Target, a tail assembly chaperone from Lactobacillaceae: MLKLDLRNKDGKVEHFQETFVPALKLIEGLKLTPENFPDLDESDWMEKNAEFMASCFEDKSVTKQRILDGVAAWDFNKVFNTFNQQLFGIDPKKVAASESAEKKH

Starting antibody Fv: VH: EVQLVQSGAEVKKPGSSVKVSCKASGYFFTQFPIHWVRQAPGQGLEWIGYIEPLLGDKKYAQKFQGRVTLTSDKSTSTAYMELSSLRSEDTAVYYCARIKSGKKRRLVWGQGTTVTVSS VL: DIQMTQSPSSLSASVGDRVTITCRASEHIGKSLSWYQQKPGKVPKLLIYNADSLEEGVPSRFSGSGSGTDFTLTISSLQPEDVATYYCQHNDFRYLTFGQGTRLEIK

Structure prediction before any mutation:
């Protein structure tokens, strides 16, 4: 499940979610690497990441521009990192527990 | 602004291990590999390896294979380099570095961590 | 694996001299080569990117040339503040490859 919270033009936070994301988006997300896009600068990456996040929602009101306008500047890296954890099924609690179990064996 | 901030200097005995941290900020930590490089006194720059933080993919220079472990913590945007079985020849400044995207492909360096291996 | 070989390993020159440092790649790398200046206790500083493009704030006495496997860094008129070690560097995001360095001193 993907969740995204975006501030609208009235200053209210709107809550978006997606319960089905095609497996194709995993492939697209894994290809978002500097090796594959060596000429993108840091601002280009911000736009690329916003575009990718928007593409994962069937709700077409969730656009690149809506994301760039609706996320506070100091939160954008955190929002994208959370999005990646949701998309790739990476649960920080699950990963930490698995690593601890391996160490304890 | 992309920044890499490393842990402080370490003095170690031969045969022990050292773990150096590199906290990243100002970019999308999981999209860019972190490289580790060292420089012994009066010597050149020596590549140790890299880690790609999203899935934990890593590669080590052959010289360090079996003694180095690269890890990362996505929740804190921190990369780690652990070097075991330390010898006096491992005395060096250890850097983390990231290749900044764009046409220039600049290196962003951490400030360096001095590791001294002595009895 | 691509290797970068610099020449010379060290050199000594007078203020005002023209200085030339060369770098050879073991494979064809196009123009994917950078030149760095490193002073003791400092991280390397970018001088030249894409073989021949001058970084912002770098004095115009520095220039680079070459393509393919053979590259040159030139200082047209050596200044006292140019005493440093110089490195060529190639990367493809999965590797960092440095030349062994060239130590430059004033006579």
């Amino acid at each position: 499940m993907l969740k995204l919270d975006l501030r609208n033009k009235d200053g209210k936070v709107e809550h978006f979610q997606e319960t089905f994301v095609p497996a194709l988006k995993l492939i697209e997300g894994l290809k978002l690497t500097p090796e594959n896009f060596p000429d993108l600068d840091e601002s280009d990456w911000m736009e690329k990441n916003a575009e990718f996040m928007a593409s994962c929602f069937e709700d077409k009101s969730v656009t690149k521009q809506r994301i760039l306008d609706g996320v506070a500047a100091w939160d954008f890296n955190k929002v994208f990192n959370t999005f990646n954890q949701q998309l790739f099924g990476i649960d920080p609690k699950k990963v930490a527990a698995s690593e601890s179990a391996e160490k304890k064996h | 602004e992309v920044q890499l901030v490393q842990s402080g200097a370490e003095v170690k005995k031969p045969g022990s291990s050292v773990k150096v941290s590199c906290k990243a900020s100002g970019y999308f930590f999981t999209q860019f590999p972190i490289h580790w490089v060292r420089q012994a006194p009066g010597q050149g720059l020596e590549w140790i390896g890299y880690i790609e933080p999203l899935l934990g993919d890593k590669k080590y220079a052959q010289k360090f294979q079996g003694r180095v472990t690269l890890t990362s913590d996505k929740s804190t945007s921190t990369a780690y380099m652990e070097l075991s079985s330390l010898r006096s020849e491992d005395t060096a400044v250890y850097y983390c570095a990231r290749i900044k995207s764009g046409k220039k492909r600049r290196l962003v360096w951490g400030q360096g961590t001095t590791v001294t291996v002595s009895s | 694996d691509i290797q970068m070989t610099q020449s010379p390993s060290s050199l000594s020159a007078s203020v005002g001299d023209r200085v030339t440092i060369t770098c050879r790649a073991s494979e064809h790398i196009g123009k994917s080569l950078s030149w760095y200046q490193q002073k003791p206790g400092k991280v390397p500083k970018l001088l030249i990117y894409n073989a021949d493009s001058l970084e912002e704030g770098v004095p115009s006495r520095f220039s680079g040339s070459g393509s393919g496997t053979d590259f040159t860094l030139t200082i047209s008129s050596l200044q006292p503040e140019d005493v440093a070690t110089y490195y060529c560097q190639h990367n493809d995001f999965r590797y960092l490859t440095f030349g062994q360095g060239t130590r430059l001193e004033i006579k």

The site is mostly helical. Heavy CDR-H1 lies against target W45, N49 and F80, and CDR-H2 meets target L30 and F88. CDR-H3 reaches the target's P38–L40 loop and E42, while light CDR-L3 covers target P34 and E35. Numbering is sequential along each chain.

Nothing here is measured in a lab: both the structures and the effects of mutations are computed. Each design is compared with the reference, the best design so far.

## Design 1

Heavy F28K, L55Y and S101N together score far below the starting antibody. The model finds no reliable pose, so only the old contacts offer clues. Heavy F28 packs against target W45, M46, F76 and F80, a greasy patch that probably suits lysine poorly. However, heavy L55 on target L30 and the hydrogen-bonding heavy S101 change too.

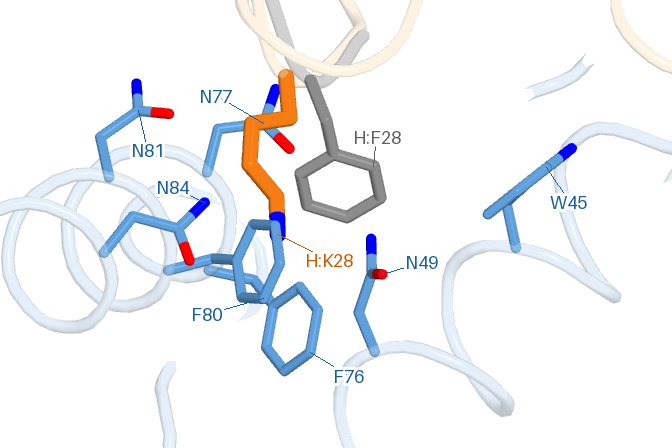
Heavy F28K, laid onto the earlier pose near target W45, F76 and F80, with the old side chain gray, the new one orange and the target blue. Throughout, dashed lines are the polar contacts of just the one model drawn; only those that persist from model to model count as bonds in the text.

## Design 2

With heavy S101L and R105Y, predicted binding is much weaker, and the pose is again uncertain. Heavy S101 hydrogen-bonds to target E42, W45 and the L40 backbone, whereas heavy R105 only grazes target P38 and D39. Leucine may crowd the serine's space, though losing a positive charge near acidic residues could also matter.

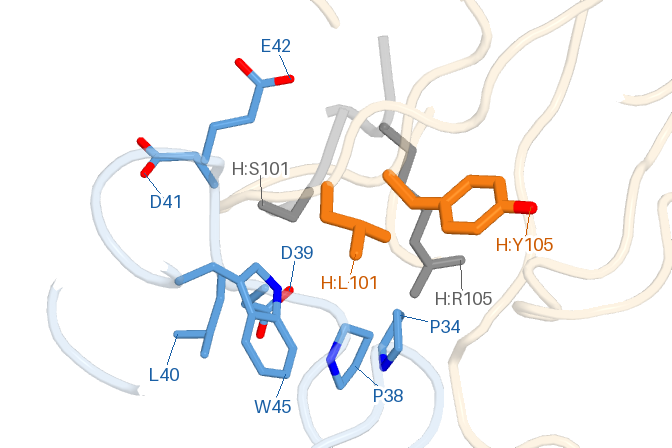
Heavy S101L and R105Y beside target P38, D39, L40, E42 and W45.

## Design 3

Heavy F32Y, heavy L55Y and light F93W rank lower as a set. All three enlarge a packing residue: heavy F32 on target P34 and W45, heavy L55 on target L30, and light F93 on target P34 and P38. Without a trustworthy pose, I can't say which is responsible.

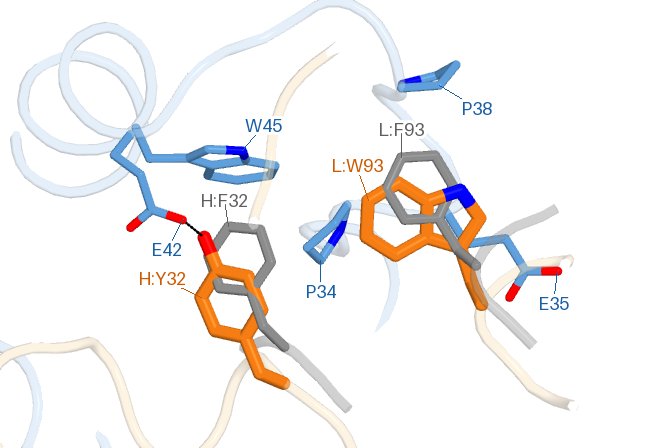
Light F93W and heavy F32Y around target P34, E35, P38 and W45.

## Design 4

The combination of heavy L54Y, heavy G102W and light F93V is predicted to destabilize the complex. No dependable pose emerges. Heavy G102 makes backbone hydrogen bonds with target P38 and L40, a close approach that tryptophan might obstruct. The other mutations alter packing on target F88 and P34, so the cause stays open.

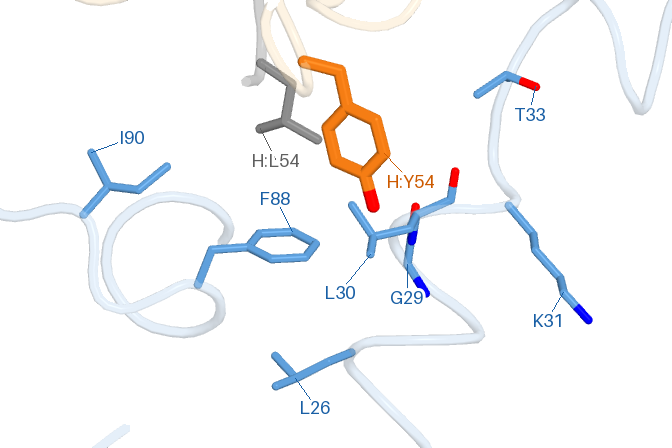
Heavy L54Y, laid onto the earlier pose near target L30, F88 and I90.

## Design 5

With heavy F28I, heavy S101A and light F93W, the modelled interaction gets much stronger, and all three carry forward as the new reference. Heavy I28 keeps a smaller footprint, on target N77 and F80. Heavy A101 gives up serine's hydroxyl but packs on target D41 and E42, bonding to E42 through its backbone. Light W93 covers target P34 and E35 instead of P34 and P38, and heavy G102 loses its bond to target P38.

Closer fit may matter more here than extra hydrogen bonds, but no single mutation can take the credit.

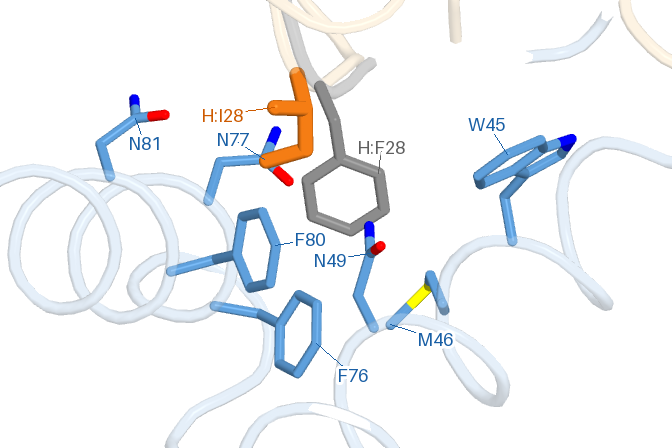
Heavy F28I among target W45, F76, N77 and F80.

## Design 6

Heavy I28L with T30I scores below the reference. Heavy L28 adds target N49 and F76 to its contacts. Heavy I30 packs on target F80, N81 and N84, where threonine only brushed N84. Both touch more of the target, so the contacts don't explain the drop.

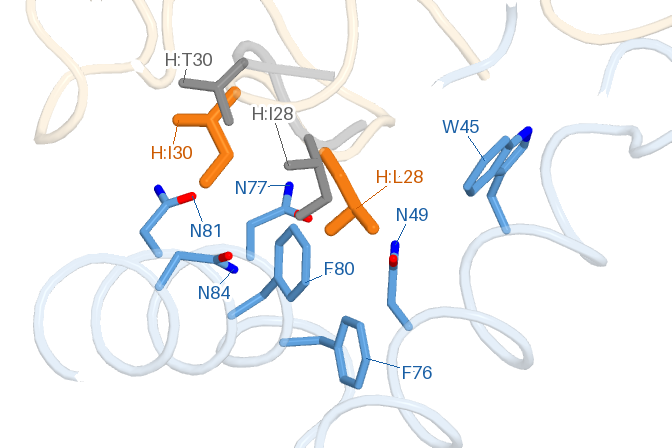
Heavy I28L and T30I along target N49, F76, F80, N81 and N84.

## Design 7

Heavy L55K alone is predicted to stabilize the complex and joins the reference. Lysine still packs on target L30, presumably through its hydrocarbon stem, and forms no salt bridge. Heavy L54 now reaches target L30 too, and heavy framework K74 meets target I90. The benefit may come from this edge of the interface settling closer.

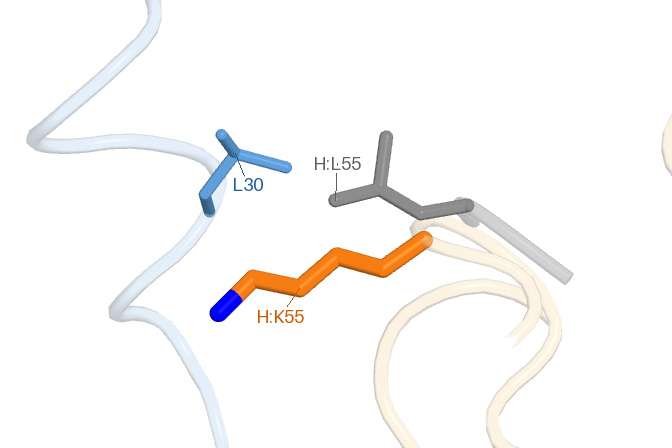
Heavy L55K beside target L30, with the old binder laid onto the new pose.

## Design 8

Heavy Q31K ranks far lower. Lysine keeps the hydrogen bond to target N49 and adds one to the target L32 backbone. However, glutamine's packing on target W45 disappears, as does that of neighboring heavy F32. Covering this tryptophan seems to be worth more than another polar contact.

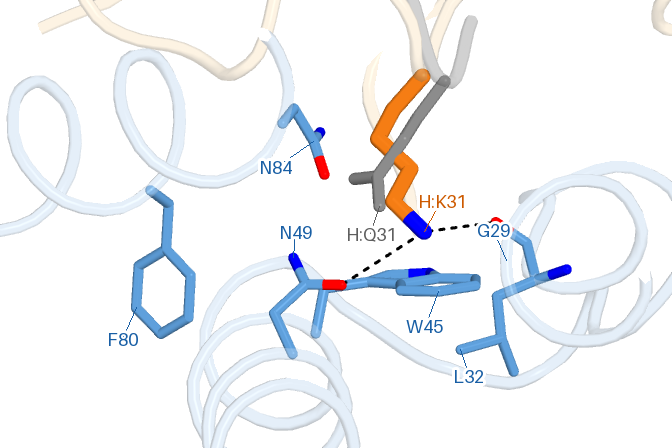
Heavy Q31K near target L32, W45 and N49.

## Design 9

Predicted binding is much weaker with heavy G26R and light W93M. Heavy R26 retains the backbone hydrogen bond to target N77, while light M93 keeps target P34 but loses E35. A flexible methionine may be a poor substitute for a broad ring, though replacing glycine could also strain CDR-H1.

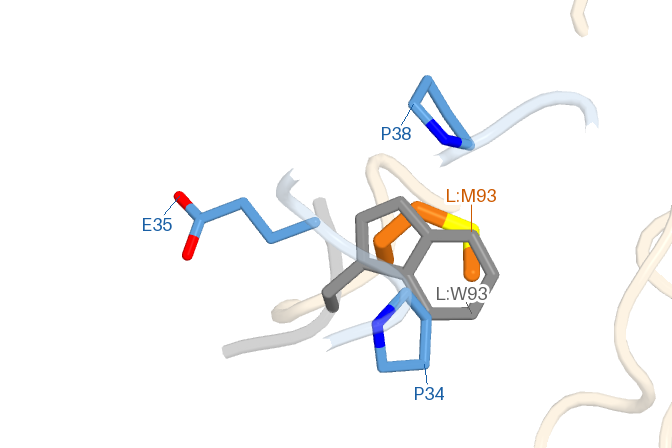
Light W93M next to target P34, E35 and P38.

## Design 10

The modelled interaction gets weaker with heavy T30Q. In the current reference, heavy T30 hydrogen-bonds to target N84, whereas glutamine only skims target N81 and N84. The longer side chain apparently gives up that bond without offering useful packing in return.

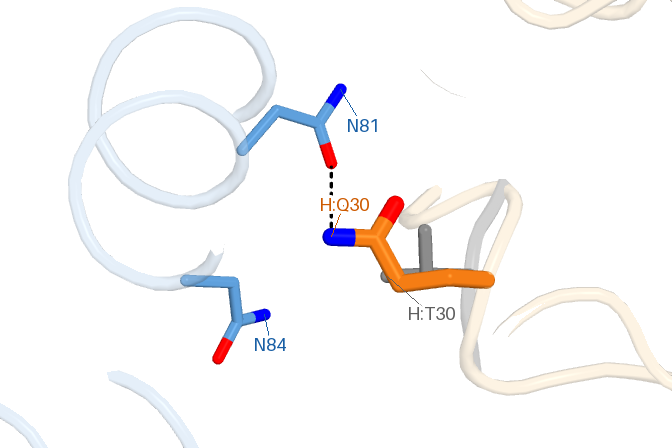
Heavy T30Q near target N81 and N84, with the old binder laid onto the new pose.

## Design 11

Heavy T30I paired with R98H scores above the reference, and both mutations are kept. Heavy I30 trades the hydrogen bond to target N84 for packing on N84 and F88. The backbones of heavy Y27 and F29 now bond to target N81, and heavy I28 reaches target N49. Meanwhile, heavy H98 has no lasting contact in place of arginine's salt bridge to target E42, and heavy A101 leaves target D41 and E42.

A better-seated CDR-H1 plausibly outweighs those losses. T30I also appears in the lower-ranked design 6, so its value may depend on its partners, or R98H may drive the gain.

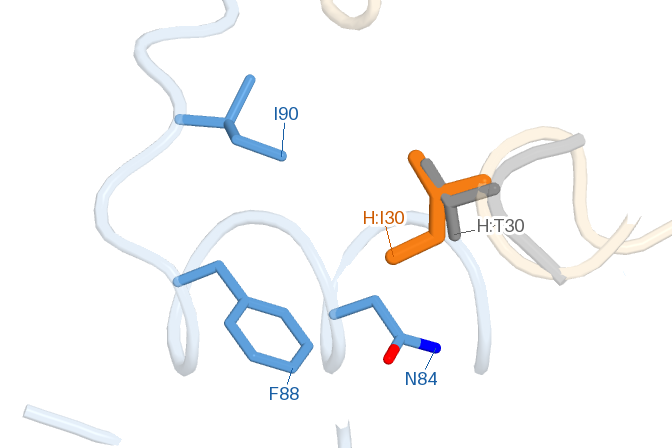
Heavy T30I beside target N84, F88 and I90.

## Design 12

Heavy L54Y ranks lower than the new reference. Tyrosine packs on target L30 and F88, just as leucine does, so the contacts give no clear reason. Either the ring's bulk or its hydroxyl could be unwelcome against these hydrophobic residues.

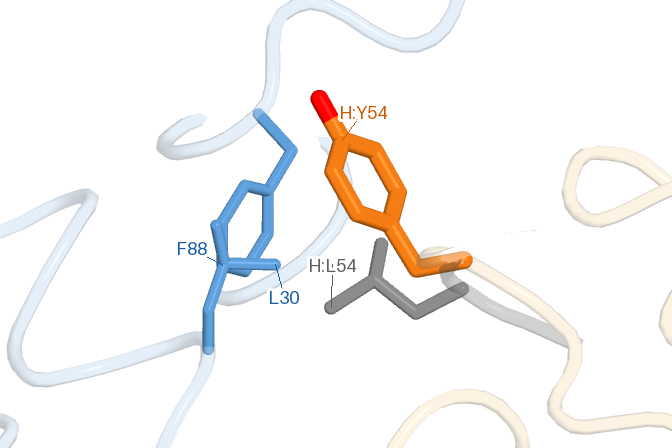
Heavy L54Y with target L30 and F88.

## Design 13

Heavy A101F and light W93Q are predicted to destabilize the complex substantially. Heavy A101 by now packs only on target W45. Phenylalanine adds target P34, L40 and D41, but heavy G102 loses its backbone bond to target L40, suggesting that the ring pushes the loops apart. Light Q93 also loses target E35 and hardly reaches P34, so either mutation could be costly.

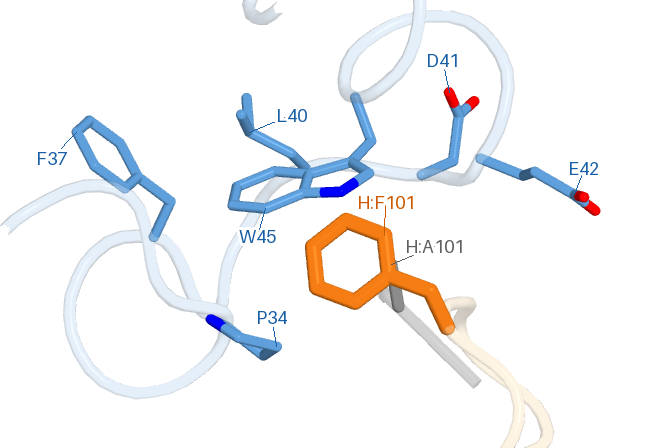
Heavy A101F among target P34, L40, D41 and W45.

## Design 14

With heavy L54F, predicted binding is weaker. The partners are still target L30 and F88. Since phenylalanine and tyrosine both fall short, the hydroxyl is unlikely to be the whole problem, and leucine's smaller, branched shape probably fits better.

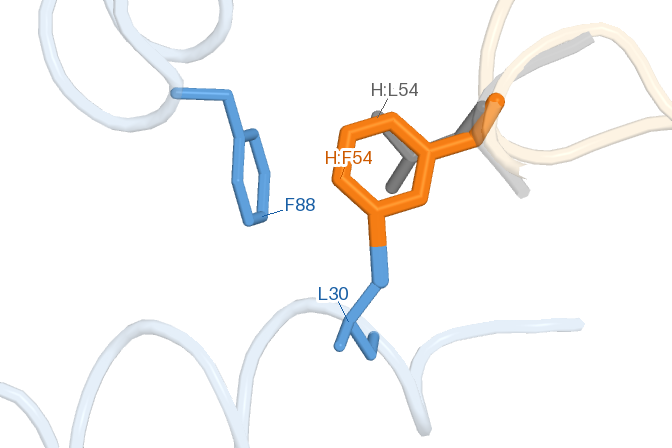
Heavy L54F with target L30 and F88.

## Design 15

Heavy F29L plus F32R scores far below the reference. Heavy R32 keeps target P34 and gains a salt bridge to target E42, but loses W45. Heavy L29 packs on target N77 and F80, while heavy I28 leaves target N49 and F80. The backbone bonding to target N81 passes from heavy 27 and 29 to heavy 28. The salt bridge does not appear to repay the displaced CDR-H1 and reduced cover on target W45.

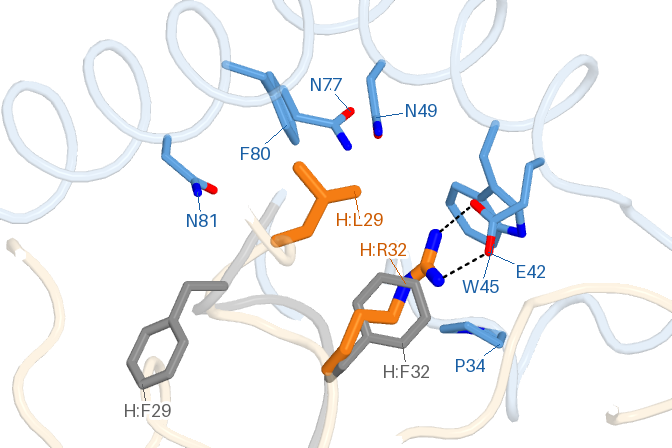
Heavy F32R and F29L near target P34, E42, W45, N77 and F80.

## Design 16

The modelled interaction gets much weaker with heavy Y27H, heavy Q31S and light W93F. The pose shifts, and heavy S31 keeps none of glutamine's contacts with target W45 and N49. Heavy 27 and 29 lose their bonds to target N81, and heavy I28 loses target N49 and F80. Light F93 still covers target P34 and E35 and adds P38, so I suspect the CDR-H1 mutations more.

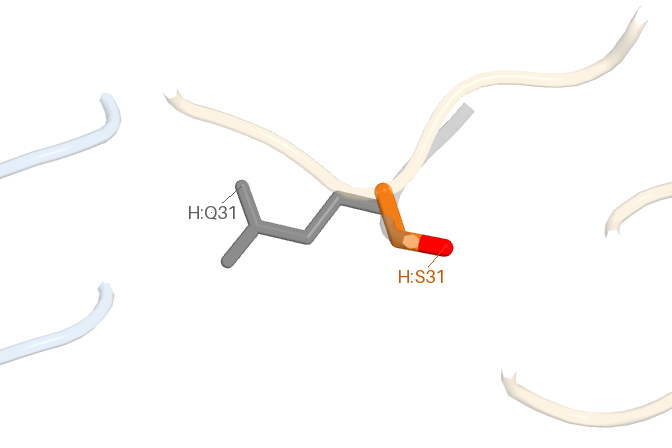
Heavy Q31S, with the old binder laid onto the new pose and no target residue close enough to draw.

## What the predictions favor

Design 11 is the best overall, with a confidently modelled interface and much stronger predicted binding than the start. It carries heavy F28I, T30I, L55K, R98H and S101A, plus light F93W.

Final sequence: VH: EVQLVQSGAEVKKPGSSVKVSCKASGYIFIQFPIHWVRQAPGQGLEWIGYIEPLKGDKKYAQKFQGRVTLTSDKSTSTAYMELSSLRSEDTAVYYCAHIKAGKKRRLVWGQGTTVTVSS VL: DIQMTQSPSSLSASVGDRVTITCRASEHIGKSLSWYQQKPGKVPKLLIYNADSLEEGVPSRFSGSGSGTDFTLTISSLQPEDVATYYCQHNDWRYLTFGQGTRLEIK

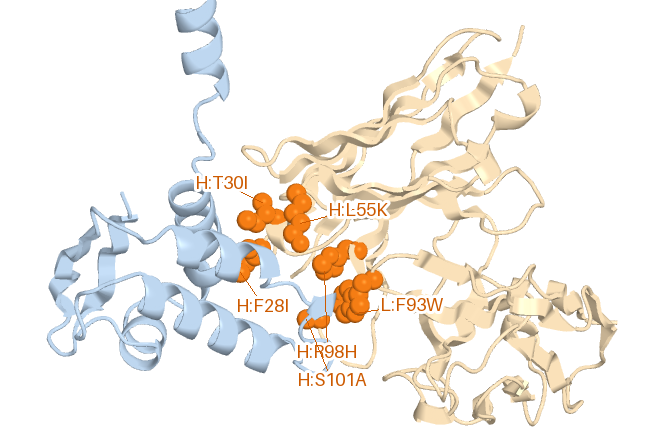
The whole final complex, with the target pale blue, the binder pale orange and the mutated side chains as orange spheres.

The predictions favor an interface built around CDR-H1. Heavy Q31 hydrogen-bonds to target W45 and N49, and aromatic heavy F32 packs on target P34 and W45. Isoleucines at heavy 28 and 30 meet target F80 and F88, while the loop's backbone bonds to target N77 and N81.

At the edges, they favor leucine at heavy 54 and lysine at heavy 55 against target L30. Small residues at heavy 101 and 102 suit the close approach to target W45 and L40, and a broad ring at light 93 covers target P34 and E35. Heavy K100 and light R94, both unmutated, supply salt bridges to target E42 and E35.

The clearest things to avoid are aromatics at heavy 54, lysine at heavy 31 and glutamine at heavy 30, each tested alone. Larger residues at heavy 101 or 102 and non-aromatics at light 93 also rank lower, though only tested in combinations. Be wary of any new polar contact that costs packing on target W45.